Engineer: An aspartate stands out at this site, a loop charge beside a largely hydrophobic helix face. The target is an isochorismatase-like domain-containing protein, and the binder is a nanobody, numbered sequentially along its chain.

Target: MKKQALVIIDIQNDITKNYKEIIGNINKAIAWAVGSNIHVIYIKHNNLSAGTRTFKPGTPGTELVSDMDIVSRNIFTKSKGNALTSEAFADFIKKNEICEFFIAGADAIACVKSTCYNMAKSGYTVHVLSDCITSYDKRKIDEMLQYYESKGCSVEKLSEIIGSTINPEC

Starting nanobody: EVQLVESGGGLVQPGRSLTLSCAASGFTISDRLMGWYRQAPGKQRELVAAIRSEDIIYADSVKGRFTISRDNAKNSIYLQMNSLRPEDTALYYCAALDKEEYGFYWGQGTQVTVSS

Backbone model:
Amino acid sequence: MKKQALVIIDIQNDITKNYKEIIGNINKAIAWAVGSNIHVIYIKHNNLSAGTRTFKPGTPGTELVSDMDIVSRNIFTKSKGNALTSEAFADFIKKNEICEFFIAGADAIACVKSTCYNMAKSGYTVHVLSDCITSYDKRKIDEMLQYYESKGCSVEKLSEIIGSTINPEC
Amino acid sequence: EVQLVESGGGLVQPGRSLTLSCAASGFTISDRLMGWYRQAPGKQRELVAAIRSEDIIYADSVKGRFTISRDNAKNSIYLQMNSLRPEDTALYYCAALDKEEYGFYWGQGTQVTVSS
């Protein structure tokens, strides 16, 4: 039974031009997760706020980017920063008894931050893949890596994980 | 029917080279995520190398020694393994992304044994 997941947050068409530098690394993480028998999970943000133009439900802007490998049907939507607010994602976590997360995606100061904090607070083991996350404000990334560690997350480069053995126990 | 057939495994001494081949049938490999994975006894399967279009990744343990390549005309991928070490001993699998069902097709594997 797979008890670990690679969670890729908000890599969608409306933000692709600002996050293109990490998509290649995310695809490497996906290939690693497949070989390691780890769930691959895609989180889509749907912006429900009136008057905004990005991430609107039902528009091409909300679709996952075509340059990213899609290797599973585990695609869950959220409308808030914390991905755990997605009932479908939360149900999937419970059903599969997932205990350990590897986090990729964007934005490091927003949805990634909120999701990592709440996962750690809920007792999950959280690994933030430092070369698989980014921000509109690249200057904030080092601060965020320290923030994640201060909240109990591990921060690791993908290269540090690819050769390692995954412990199936929680 | 989709098939991936690996070949080229064998017993070799440390420091020697082998070339693995994976012939695909039932689909075209050209823009598809494909890779080599390996599993040693008592260990989990691990990524060795993957290729998608122009993007190539290697596990750190094989970087600089192994080279993945693709030949679209032969519908095949290859793994050139140089400077082989005992820790490279494993069953090597070819894999391809199933774009229709969101999973991977797997070959049956070819054994590579590196021993004195």

Analyst: Every structure and binding change here comes from a model's prediction, not from measurement. Initially, binder Arg52 forms a salt bridge with that aspartate, target Asp69. The framework meets the helix, while CDR3 follows the target loop from Ile70 to Arg73.

Engineer: In CDR3, Leu97 rests on target Val71, and Tyr102 on target Ile70, Ser72 and Arg73. Tighter or looser binding after L97N and Y102R?

Analyst: Much tighter, as predicted by the model, so this becomes the reference, the design later steps build on. Asn97 hydrogen-bonds to the backbone of target Ile70. Arg102 keeps tyrosine's contacts, reaches target Ile75 and pairs backbones with Ser72. Satisfying the loop's polar backbone probably helps, though neither substitution is isolated.

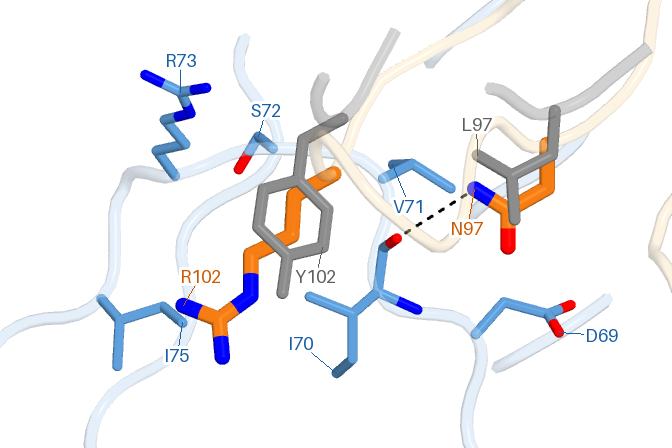
L97N and Y102R, with old side chains gray, new ones orange, and target Asp69 through Arg73 and Ile75 blue. These views use one predicted model apiece and draw its polar contacts as dashes; only those that persist from model to model count as bonds in the text.

Engineer: Arg102 holds that loop, and nearby Phe104 lies against target Val34 and Val71. Report the expected outcome of R102F with F104W.

Analyst: Likely much impaired relative to the reference. Trp104 touches both valines and Phe102 keeps the backbone bond, but target Ile75 is released, as is framework Arg45's bond to target Val34. The bulky rings may disturb the seating.

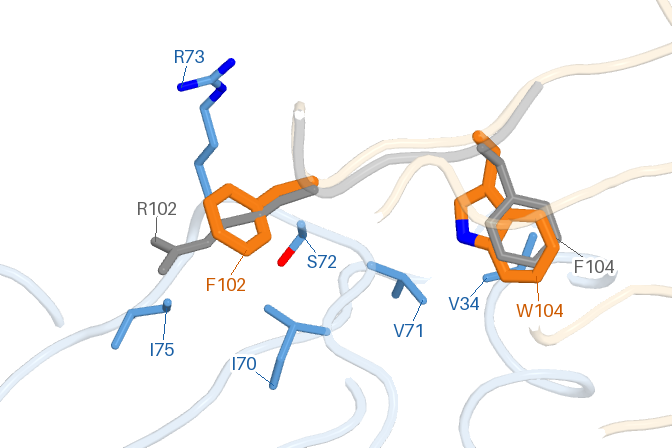
R102F and F104W with target Val34, Ile70 through Arg73, and Ile75.

Engineer: Leu33 in CDR1 touches target Ala31 and Asp69. Hypothetically, would L33K make binding worse or better?

Analyst: Far worse, by prediction. No reliable pose emerges, so new contacts are unknown. Despite the nearby aspartate, burying lysine's charge between helix and loop may be costly.

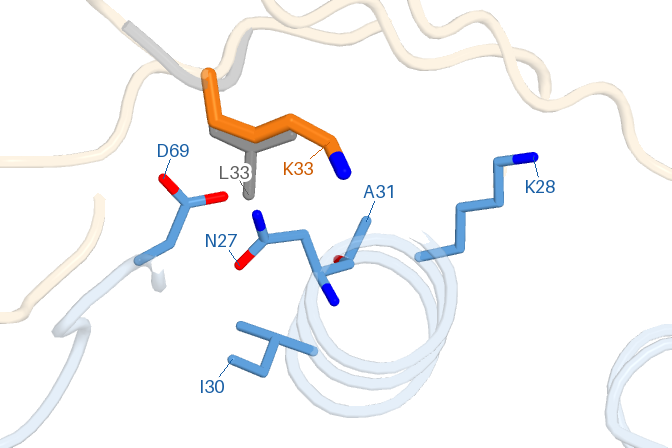
L33K laid onto the earlier pose, near target Asn27, Lys28, Ile30, Ala31 and Asp69.

Engineer: Ser30 in CDR1 has no lasting target contact. Does S30G make a weaker binder?

Analyst: No, predicted binding is essentially unchanged, and the reference stays. Glycine makes no stable contact either, so the hydroxyl seems dispensable.

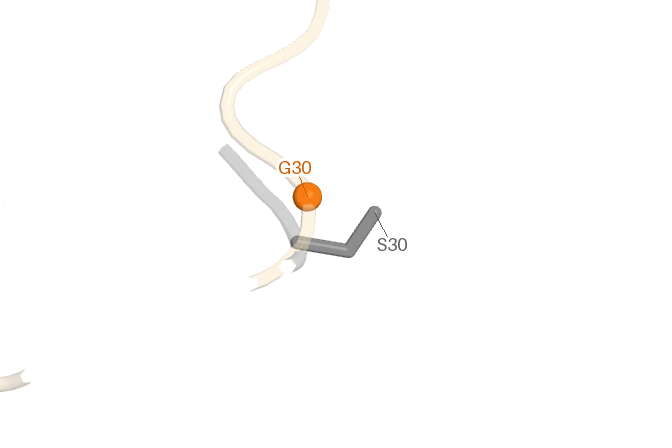
S30G, with no target residue close enough to draw.

Engineer: Take L33F, D98T, R102Y and F104L. Leu33 and Phe104 span the target's helix and loop, Arg102 holds the loop, and CDR3's Asp98 grazes target Ile70. Quick sanity check: gain, loss, or wash?

Analyst: A large predicted loss. Phe33 and Leu104 keep their partners, Thr98 disengages, and Tyr102 loses target Ser72 and Arg73. Binder Gly103 gains a backbone bond while Glu101 loses one. Altered loop pairing may contribute, but blame cannot be divided.

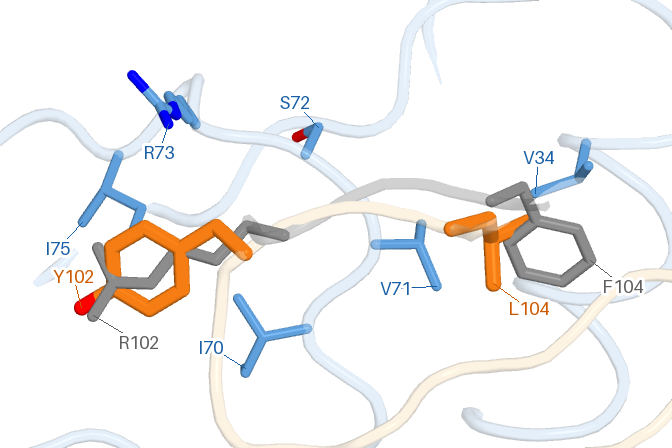
R102Y and F104L beside target Val34, Ile70 through Arg73, and Ile75.

Engineer: Binder Ile29 sits off the interface, Asp55 brushes target Gly24, and Asn97 and Arg102 bond to the loop backbone. In your view, is I29F, D55E, N97L and R102P a gain or a loss?

Analyst: Seemingly a large loss in the model. Phe29 stays clear and Glu55 remains peripheral. Leu97 and Pro102 touch the loop, but both hydrogen bonds vanish, along with binder Leu33's packing. Leucine's side chain and proline's backbone cannot donate those bonds, a plausible cause.

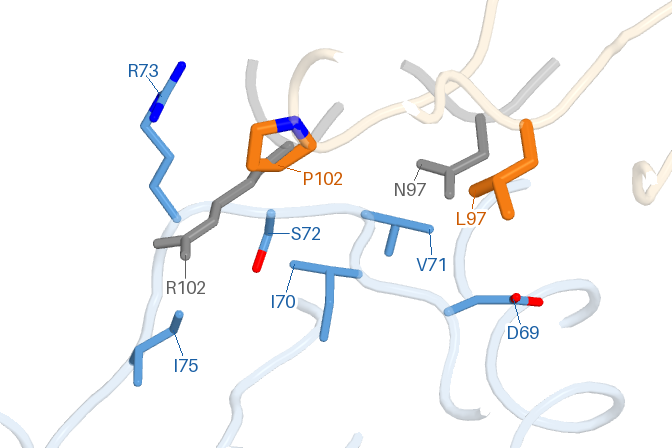
N97L and R102P along target Asp69 through Arg73 and Ile75.

Engineer: Back to binder Leu33, between target Ala31 and Asp69. Tighter or looser after L33Y?

Analyst: Much looser, the model predicts. Tyrosine touches the same pair, but binder Arg45 loses its bond to target Val34, and Ile57 leaves target Ile162. The ring may be too large to let the surfaces settle.

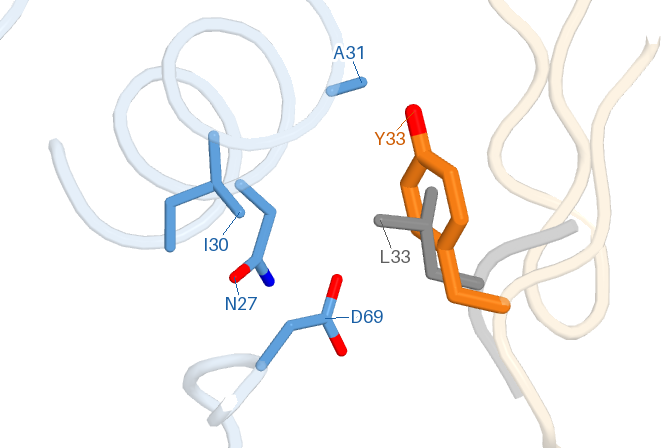
L33Y among target Asn27, Ile30, Ala31 and Asp69.

Engineer: In CDR2, Arg52 touches target Asn27, bonds to Asp67's backbone and pairs with Asp69, while Ile57 meets target Lys28 and Ile162. Report the expected outcome of R52L with I57L.

Analyst: Likely severely impaired. Leu57 keeps both contacts, but Leu52 retains only target Asn27. Losing a positive, hydrogen-bonding partner for this acidic loop is the likelier cause.

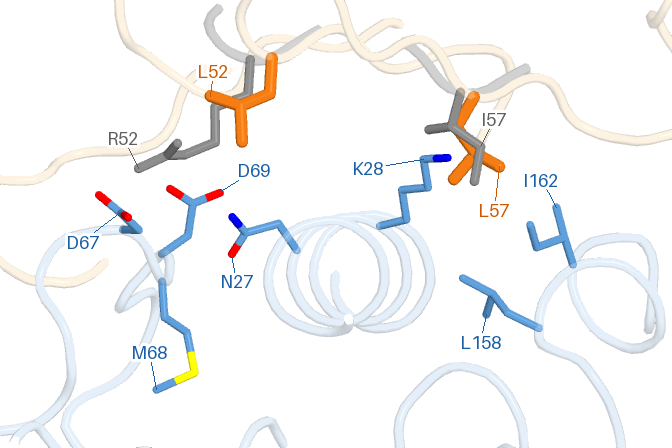
R52L and I57L near target Asn27, Lys28, Asp67, Asp69 and Ile162.

Engineer: Binder Ser30 and Arg32 lack stable contacts, Ile57 meets target Lys28 and Ile162, and Gly103 skims the loop. Would S30G, R32S, I57V and G103A make binding worse or better?

Analyst: Better, by prediction, and all four enter the reference. Val57 keeps only target Lys28, Ala103 still skims the loop, and the CDR1 pair stays clear. Binder Lys99 gains bonds to the backbone of target Ser66 and Met68, and Arg45 switches to target Gly35. The benefit may be indirect, with no single substitution identifiable as its source.

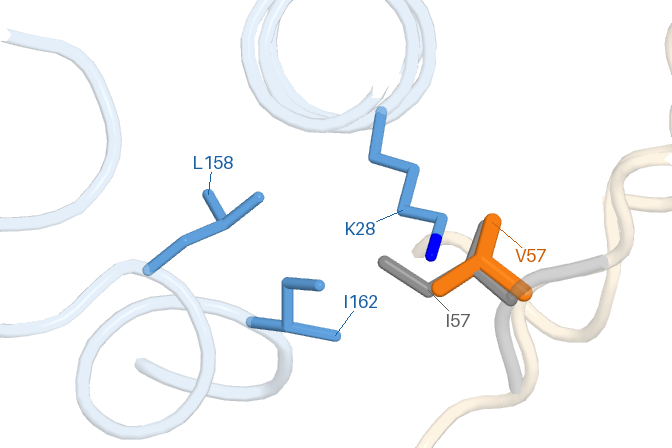
I57V with target Lys28, Leu158 and Ile162.

Engineer: Binder Asp98 now has no persistent contact. Does D98N weaken binding?

Analyst: No, modelled binding is about the same, so the reference stands. Asn98 is also unengaged. Binder Glu101 loses its salt bridge to target Arg73, suggesting that this pairing contributes little.

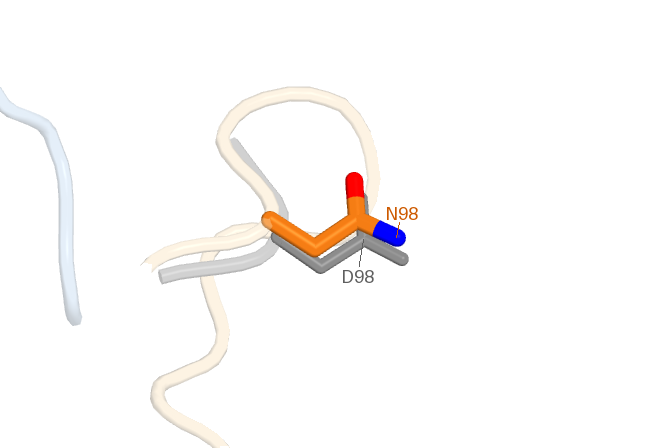
D98N, with no target residue within drawing range.

Engineer: Leu33 touches target Ala31 and Asp69, Val57 meets target Lys28, and Arg102 and Ala103 line the loop. L33P, V57L, R102Q and A103D: gain, loss, or wash?

Analyst: A large computed loss, and the pose moves. Pro33 lands on target Gly35, Leu57 near target Val34, and Gln102 and Asp103 near target Ile162. Changing several loop contacts together probably unseats the binder.

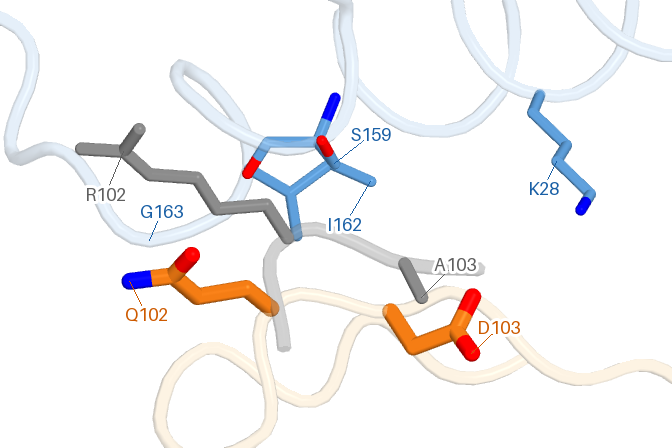
R102Q and A103D, with the old binder laid onto the new pose, near target Lys28, Ser159, Ile162 and Gly163.

Engineer: Binder Ile29, Met34 and Ser53 make no regular contact, while Asn97 bonds to target Ile70 and touches Val71. Do you read I29F, M34V, S53D and N97L as a gain or a loss?

Analyst: Seemingly neither; a predicted wash, and not kept. The first three remain out of contact. Leu97 lies against target Asp69 and Val71, so packing may offset the missing bond, unless the other substitutions compensate.

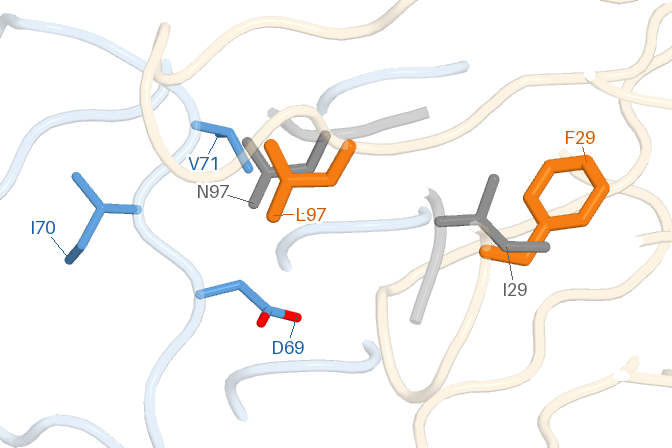
N97L and I29F with target Asp69, Ile70 and Val71.

Engineer: Ala50 in CDR2 just reaches target Ala31. Tighter or looser after A50G?

Analyst: Looser, in the prediction. Gly50 loses that touch, and framework Leu47 trades target Trp32 for Ala31. The methyl may fill a small space or steady the binder's strand.

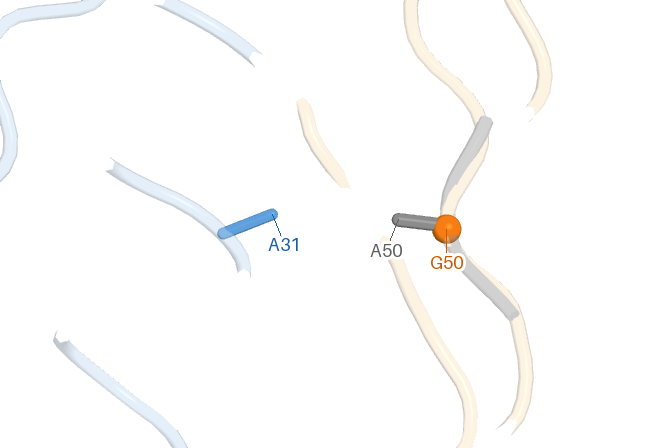
A50G opposite target Ala31.

Engineer: Met34 in CDR1 does not engage the target. Report the expected outcome of M34A.

Analyst: Likely improved, making this the reference. Ala34 is equally unengaged, but neighbouring Leu33 gains packing against target Ile30 and a backbone hydrogen bond to Asp69, while binder Lys99 loses its loop contacts. Shrinking a typically inward-facing side chain may let CDR1 resettle.

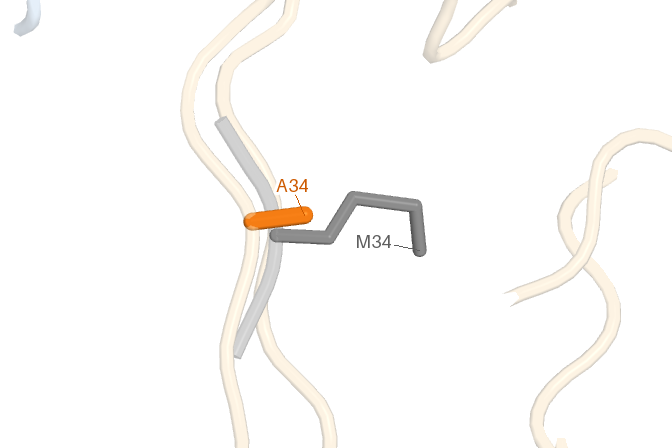
M34A, with no target residue near enough to show.

Engineer: Asp55 in CDR2 lightly contacts target Gly24 and Lys28. Hypothetically, is D55Y worse or better?

Analyst: Worse, as modelled. Tyr55 settles on target Gly24, but binder Leu33 loses its new contacts and Leu47 leaves target Trp32. Bulk at the rim may pull the centre out of fit.

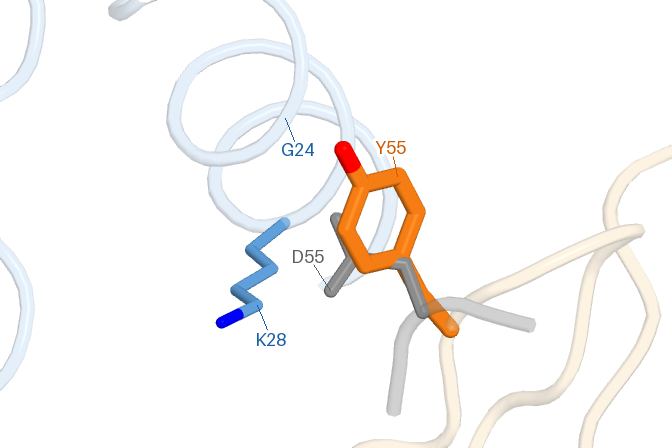
D55Y beside target Gly24 and Lys28.

Engineer: Binder Ala50 still only grazes target Ala31. Does A50W make a weaker binder?

Analyst: Yes, far weaker by prediction. Trp50 reaches target Lys28 and Ala31, but binder Leu33 loses those same contacts and Tyr37 its packing against target Ala31. The indole probably acts as a wedge.

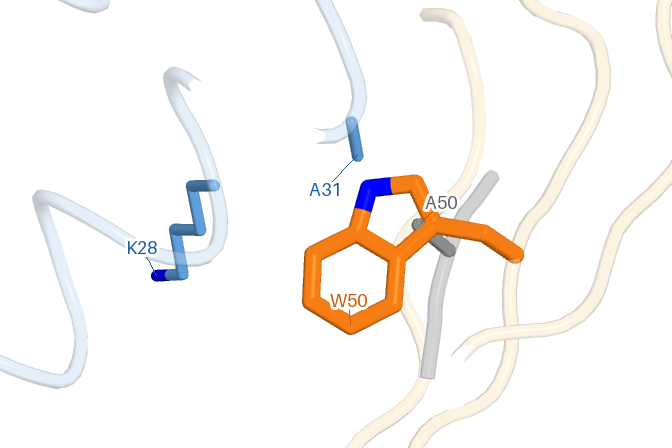
A50W against target Lys28 and Ala31.

Engineer: Val57 touches target Lys28, Asn97 bonds to target Asp69 and Ile70, Arg102 pairs with target Ser72, and Ala103 brushes target Val71. Quick check on V57I, N97T, R102L and A103G: gain, loss, or wash?

Analyst: A large predicted loss. Ile57 adds target Ile162, but Thr97 and Gly103 only skim the loop, and Leu102 merely rests on target Ile70. The lost hydrogen bonds probably outweigh the added packing.

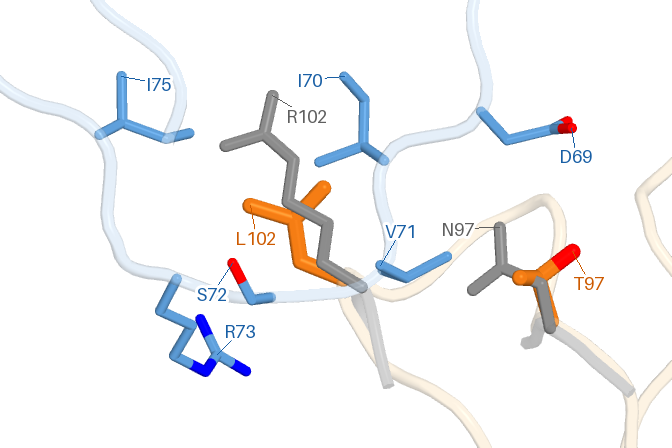
N97T and R102L facing target Asp69 through Arg73 and Ile75.

Engineer: Val57 meets target Lys28, and Phe104 covers target Val34 and Val71. Is V57L with F104W a gain or a loss, in your view?

Analyst: Seemingly a wash in the model, so the reference stays. Leu57 adds target Ile162 and Trp104 covers both valines, though some framework packing goes. Tryptophan seems tolerable here, pointing to R102F in the earlier pairing, albeit on a different background.

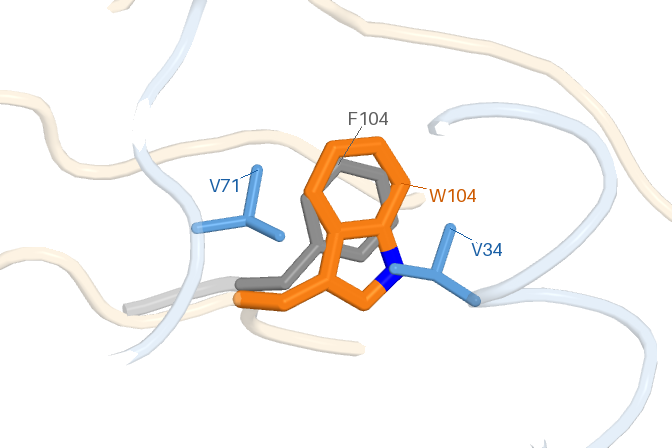
F104W over target Val34 and Val71.

Engineer: Which design is best overall?

Analyst: The one carrying S30G, R32S, M34A, I57V, L97N, Y102R and G103A. It is predicted to bind far better than the start, with a confidently modelled interface.

Final nanobody: EVQLVESGGGLVQPGRSLTLSCAASGFTIGDSLAGWYRQAPGKQRELVAAIRSEDIVYADSVKGRFTISRDNAKNSIYLQMNSLRPEDTALYYCAANDKEERAFYWGQGTQVTVSS

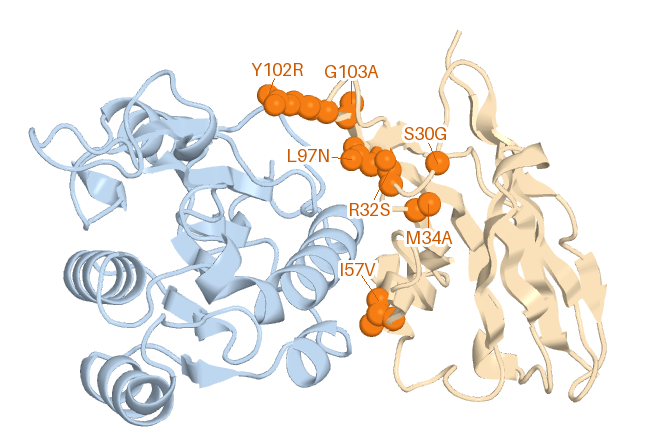
The final complex, target pale blue and binder pale orange, with side chains that differ from the start as orange spheres.

Engineer: What does this target want from a binder?

Analyst: The predictions favor hydrophobic packing on its helix and hydrogen bonds along its loop. Binder Leu33 fits between them, helped by a small Ala34 next door. Framework Tyr37, Leu47 and Trp106 cover the helix, and an aromatic residue at 104 spans target Val34 and Val71.

Along the loop, they favor binder Arg52 against target Asp69, with Asn97 and Arg102 bonding to the backbone. That evidence comes from combined substitutions: every replacement of Arg102 accompanies a large predicted loss, whereas leucine at 97 is tolerated in one setting.

They disfavor lysine or tyrosine at binder position 33, glycine or tryptophan in place of Ala50, tyrosine at 55, and combinations that strip hydrogen bonds from both 97 and 102.